# Reading a nanobody interface, one side chain at a time

The starting design is a nanobody modelled against a putative transmembrane protein from Alphaproteobacteria, possibly one domain of it.

Target: MLSALNTARRSDGQGPLVISESLCRAALSHARDLAGQGLVGHRGTDGSTPAMRAPRTGFDGRVLGEVVARAPDHEVSVLRDWLDQPESRAVLLDPQARQMGVARHVTPDGMGWWVLLVGTGGDQG

Starting nanobody: EVQLVESGGGLVQPGGSLRLSCAASGFTISSYVMAWFRQAPGKEREFVAESFDGRNIRYGASVVGRFTMSRDDSKNTVYLQMNSLRAEDTAVYYCAAKRKYRADDEIDYWGQGTLVTVSS

Residues are numbered sequentially along each chain, not by an antibody scheme. All structures and outcomes here come from computation, and none is measured.

All three of the binder's CDR loops meet the target. In CDR1, Ser31 hydrogen-bonds to target Glu87. In CDR2, Phe52, Asn56 and Arg58 lie along the target loop running from Leu39 to Arg43. In CDR3, Tyr101 sits where that loop meets a strand and a helix, Ala103 touches target Ala51 and Val63, and Asp105 pairs with target Arg43.

## 1. E106K

Q: Binder Glu106, in CDR3, has no consistent contact with the target. What happens when E106K reverses its charge?

A: Predicted binding is sharply reduced, and the variant cannot be placed reliably on the target. Direct contacts do not explain this, though the glutamate may help shape CDR3 or balance its charge.

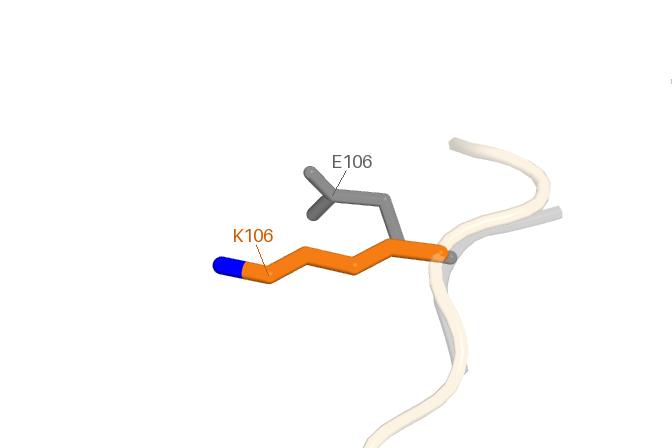
E106K is overlaid on the earlier pose, old side chain gray and new orange, with no target residue (blue in other close-ups) near enough to draw. The close-ups each come from a single predicted structure, whose polar contacts are dashed; the discussion ignores those that don't recur across predictions.

## 2. N56R

Q: Binder Asn56 rests against target Leu39 and Val40 and hydrogen-bonds to the Val40 backbone. How does N56R, with its long, positive side chain, fare?

A: It ranks far lower than the starting design. No dependable bound arrangement emerges. Arginine is probably too long to reproduce the backbone hydrogen bond, and nearby target Arg70 may repel it.

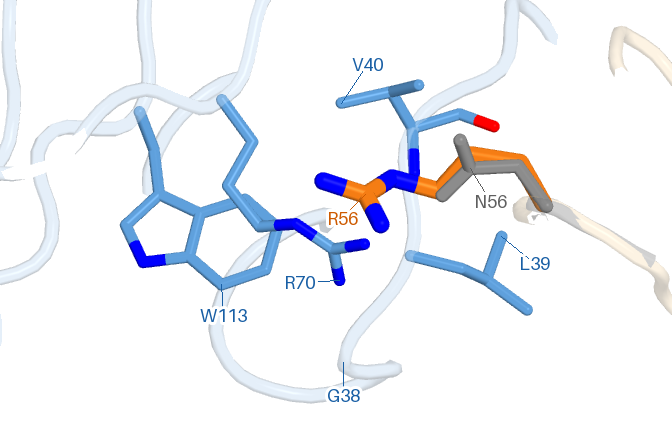
N56R is overlaid on the earlier pose beside target Leu39, Val40, Arg70 and Trp113.

## 3. R58Y

Q: Binder Arg58 lies against target Arg43, positive beside positive. What does the neutral ring of R58Y do?

A: Predicted binding is essentially unchanged, so the starting design stays. The tyrosine touches target Arg43 and Gly44 and hydrogen-bonds to the backbones of Gly44, Thr45 and Gly47. Binder Phe47 also reaches target Arg43, and binder Ala103 reaches target Leu64. Extra contacts, then, need not make a better design.

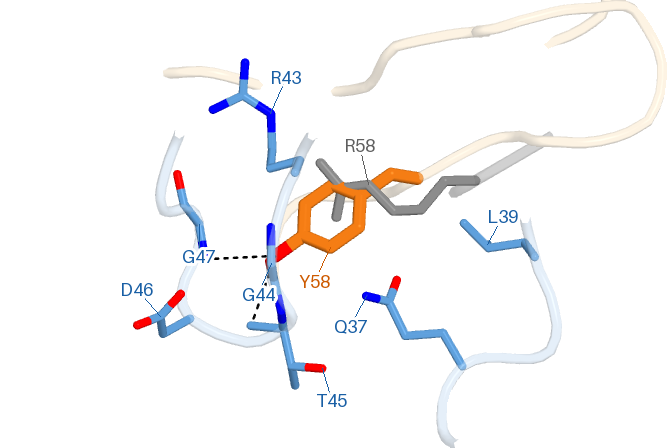
R58Y is shown with target Arg43, Gly44, Thr45 and Gly47.

## 4. A103L

Q: Binder Ala103 touches target Val63 and shares a backbone hydrogen bond with target Ala51. What follows when A103L enlarges it?

A: The change is predicted to be strongly deleterious, leaving the binder's placement uncertain. Where the two backbones come this close, there is likely too little room for leucine.

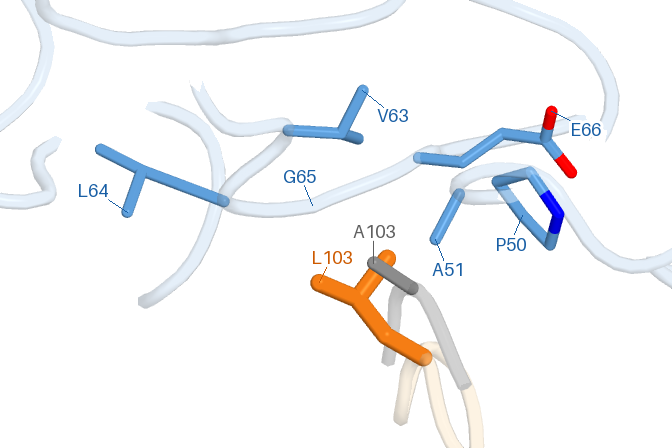
A103L is shown among target Pro50, Ala51, Val63 and Gly65.

## 5. K98L

Q: Binder Lys98, in CDR3, holds a positive charge near target Arg43. How does the uncharged K98L compare?

A: Predicted binding is improved, and this variant becomes the best design so far. Leu98 makes no lasting target contact, so the benefit plausibly comes from relieving repulsion.

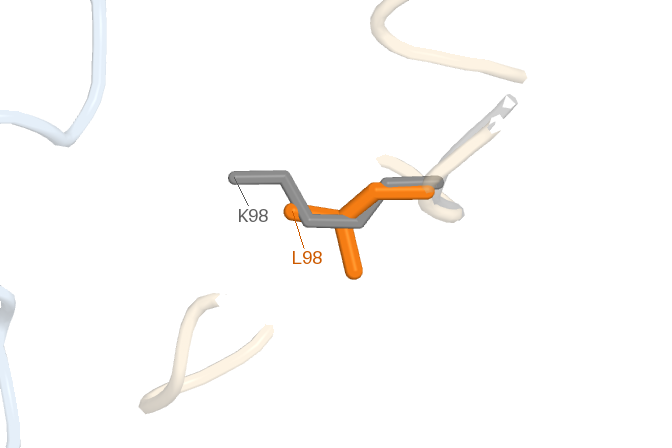
K98L is shown with no target residue near enough to draw.

## 6. E50T

Q: With K98L carried forward, binder Glu50 in CDR2 forms a salt bridge with target Arg43. What comes of E50T, which is shorter and neutral?

A: The variant ranks far below the best design so far and yields no trustworthy complex. Threonine cannot supply the salt bridge, which suggests that negative charge facing target Arg43 matters.

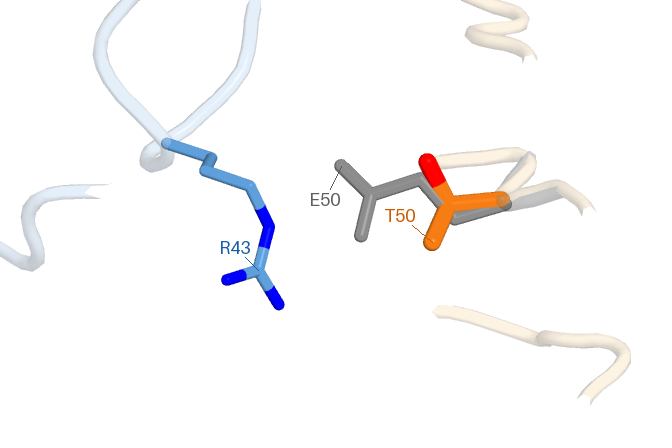
E50T is overlaid on the earlier pose beside target Arg43.

## 7. R102Q

Q: Binder Arg102, in CDR3, only grazes target His42, Pro50, Gly65 and Glu66. What happens when R102Q removes its charge?

A: Predicted binding is reduced. Glutamine brushes just target Pro50 and Gly65, although binder Tyr101 gains contact with target Val91, and binder Ala103 with target Leu64. The arginine may offer a longer-range attraction to target Glu66 that its light contacts understate.

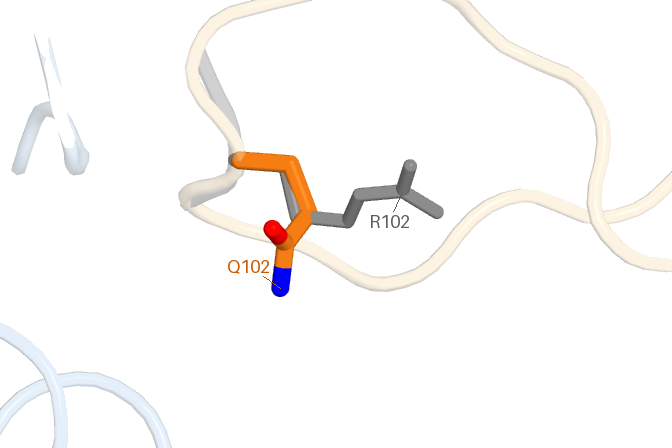
R102Q appears with no target residue in drawing range.

## 8. Y101F

Q: Binder Tyr101 nestles among target His42, Glu66, Val67, Glu87 and Ser88, its backbone hydrogen-bonding to His42 and to the Glu66 backbone. What is the effect of removing its hydroxyl with Y101F?

A: The change is predicted to be neutral, and tyrosine is retained. Phenylalanine preserves all those contacts, so the ring and backbone appear to do the work.

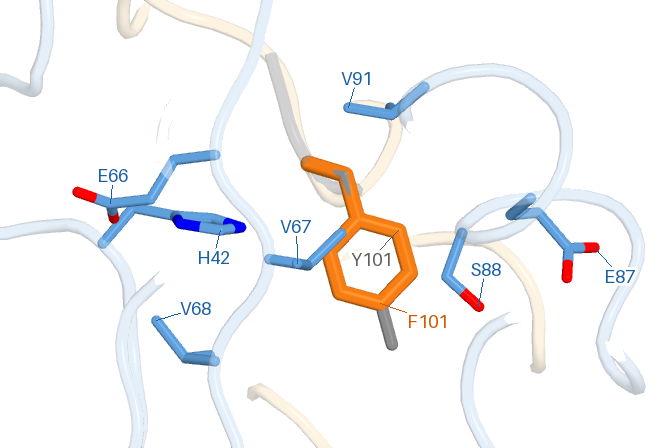
Y101F is shown among target His42, Glu66, Val67, Glu87 and Ser88.

## 9. D105E

Q: Binder Asp105 touches target Arg43 and Thr49 and forms a salt bridge with the arginine. How does D105E, the same charge on a longer side chain, rank?

A: It ranks lower than the best design so far. Glutamate still touches both residues, but the salt bridge is gone. The extra methylene probably carries the carboxylate out of position.

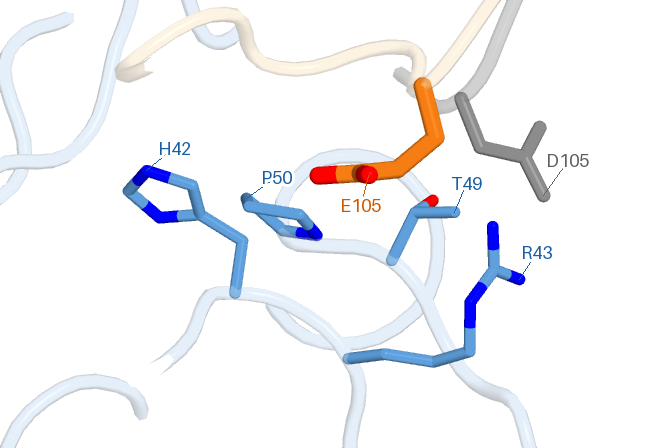
D105E is shown beside target His42, Arg43, Thr49 and Pro50.

## 10. A103V

Q: Binder Ala103 sits against target Val63, bonded backbone to backbone with target Ala51. What does the compact, branched side chain of A103V bring?

A: Predicted binding is reduced. Valine keeps that bond, adds a backbone hydrogen bond to target Thr49, and touches target Pro50, Ala51, Val63 and Gly65. However, binder Tyr101, while gaining target Val91, loses both its packing and its backbone bond with target Glu66. As with leucine, bulk seems to disturb how CDR3 is seated.

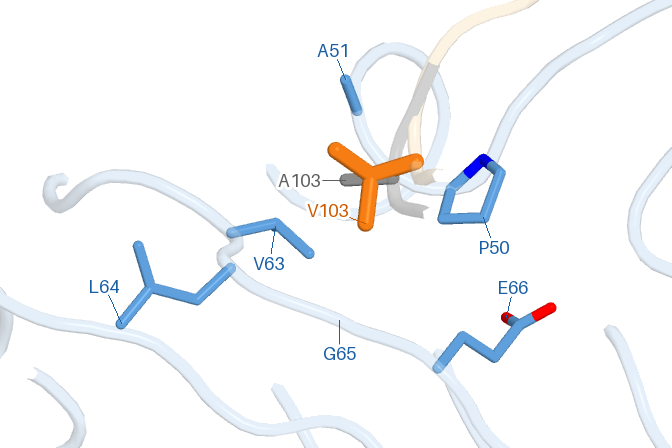
A103V is shown with target Pro50, Ala51, Val63, Gly65 and Glu66.

## 11. Y101K

Q: The neighbours of binder Tyr101 include target His42, Val67 and the acidic Glu66 and Glu87. What happens when Y101K puts a positive charge among them?

A: The variant ranks far lower, with no convincing bound position. Since phenylalanine is tolerated, this site likely needs a broad, flat ring, for which a flexible charged chain is a poor substitute.

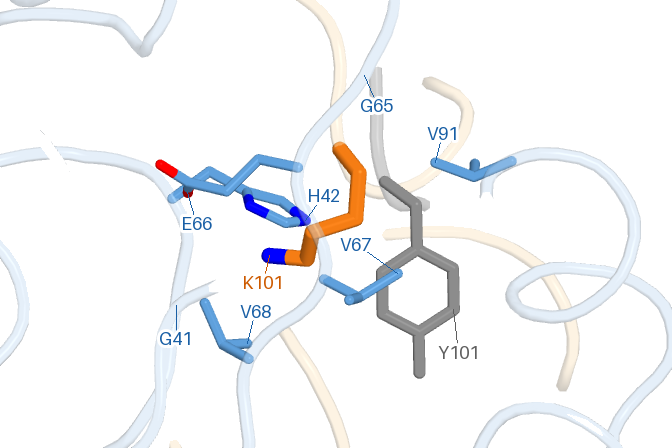
Y101K is overlaid on the earlier pose among target His42, Glu66, Val67 and Val91.

## 12. R102S

Q: Binder Arg102 makes only glancing contact with target His42, Pro50, Gly65 and Glu66. How does the much smaller R102S fare?

A: It is predicted to be strongly deleterious. Serine skims only target His42 and Pro50, while binder Tyr101 and Ala103 again pick up target Val91 and Leu64, respectively. The contacts hardly explain so large a loss. Both charge and length may matter, as glutamine keeps some length and costs less.

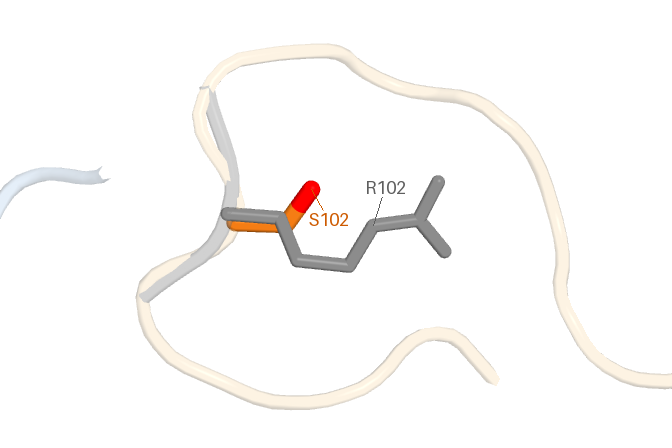
R102S is shown with no target residue close enough to include.

## 13. D105T

Q: Binder Asp105 pairs with target Arg43 and leans on target Thr49. What results from D105T, similar in size but uncharged?

A: Predicted binding is greatly reduced. Threonine touches both residues and hydrogen-bonds to Arg43, and binder Ala103 gains target Leu64. A neutral hydrogen bond apparently cannot replace the salt bridge. Together with D105E, this suggests that both charge and reach count.

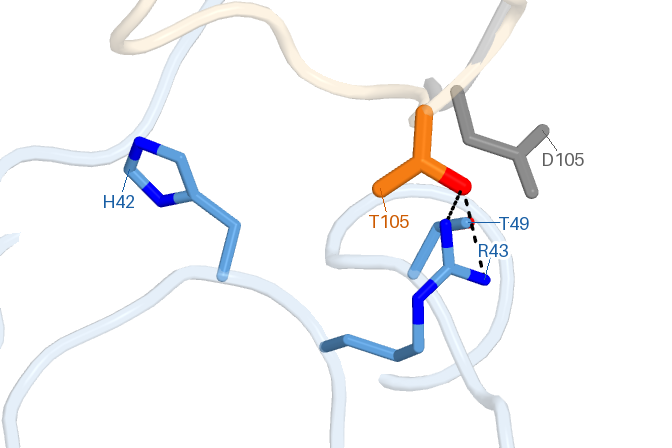
D105T is shown beside target His42, Arg43 and Thr49.

## 14. N56S

Q: Binder Asn56 contacts target Leu39 and Val40 and bonds to the latter's backbone. What does N56S, shorter but still polar, do?

A: This variant ranks far lower, and its position on the target is unresolved. With both a longer and a shorter replacement faring badly, the asparagine amide seems to have the particular reach this backbone requires.

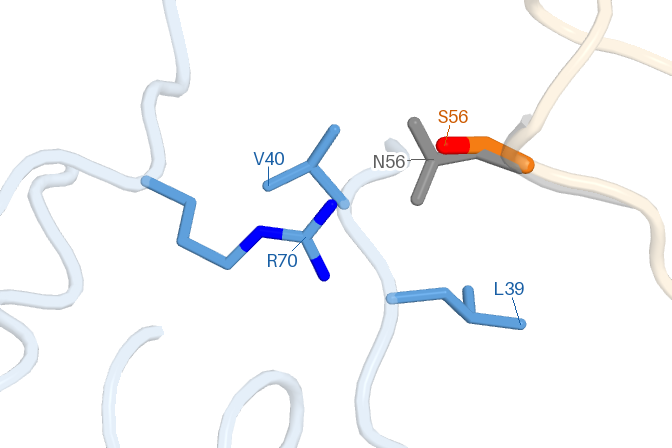
N56S is overlaid on the earlier pose near target Leu39, Val40 and Arg70.

## 15. G54S

Q: Binder Gly54, in CDR2, makes no persistent target contact. What happens when G54S gives it a small side chain?

A: The change is predicted to be beneficial and is kept. Ser54 has no persistent contact either, but neighbouring binder Arg55 no longer sits close to target Arg70. Serine may favor a loop shape that separates these positive charges.

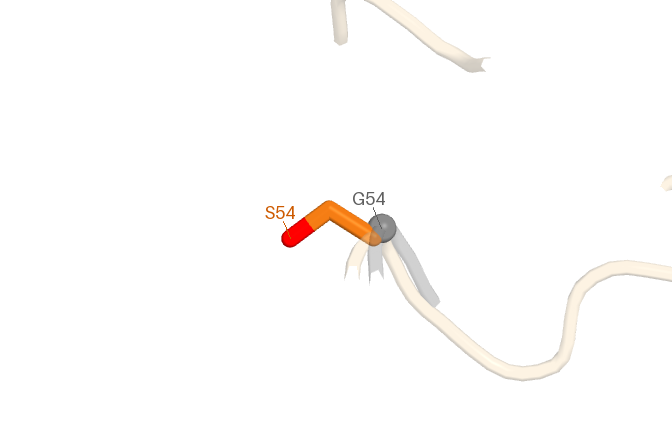
G54S appears with no target residue near enough to draw.

## What this target wants from a binder

The best design overall is G54S/K98L, which ranks far higher than the start and has a confidently predicted interface.

Final nanobody: EVQLVESGGGLVQPGGSLRLSCAASGFTISSYVMAWFRQAPGKEREFVAESFDSRNIRYGASVVGRFTMSRDDSKNTVYLQMNSLRAEDTAVYYCAALRKYRADDEIDYWGQGTLVTVSS

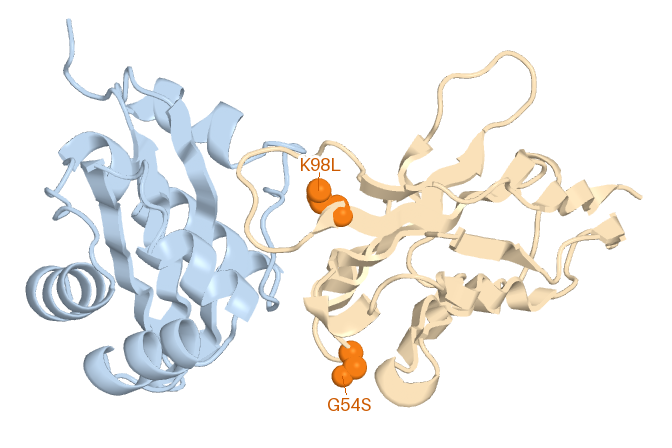
The final complex shows the target in pale blue and the binder in pale orange, with the G54S/K98L side chains as orange spheres.

The predictions favor acidic partners for target Arg43: glutamate at binder position 50 and specifically aspartate at 105. They also appear to favor easing like-charge encounters, with leucine at binder position 98 and serine at 54, although replacing binder Arg58 with tyrosine brings no gain.

In the binder's CDR3, they favor an aromatic ring at 101, arginine at 102 and a small alanine at 103. In CDR2 they favor Asn56, which in the final model hydrogen-bonds to target Arg70 as well as the Val40 backbone. Binder Ser31 and Phe52 also form part of the interface, but remain untested.

The changes to avoid, by these predictions, are adding bulk at binder position 103, replacing the ring at 101 with lysine, resizing Asn56, and giving up either salt bridge. Binder Arg102 and Glu106 are also best preserved, however little of the target they touch.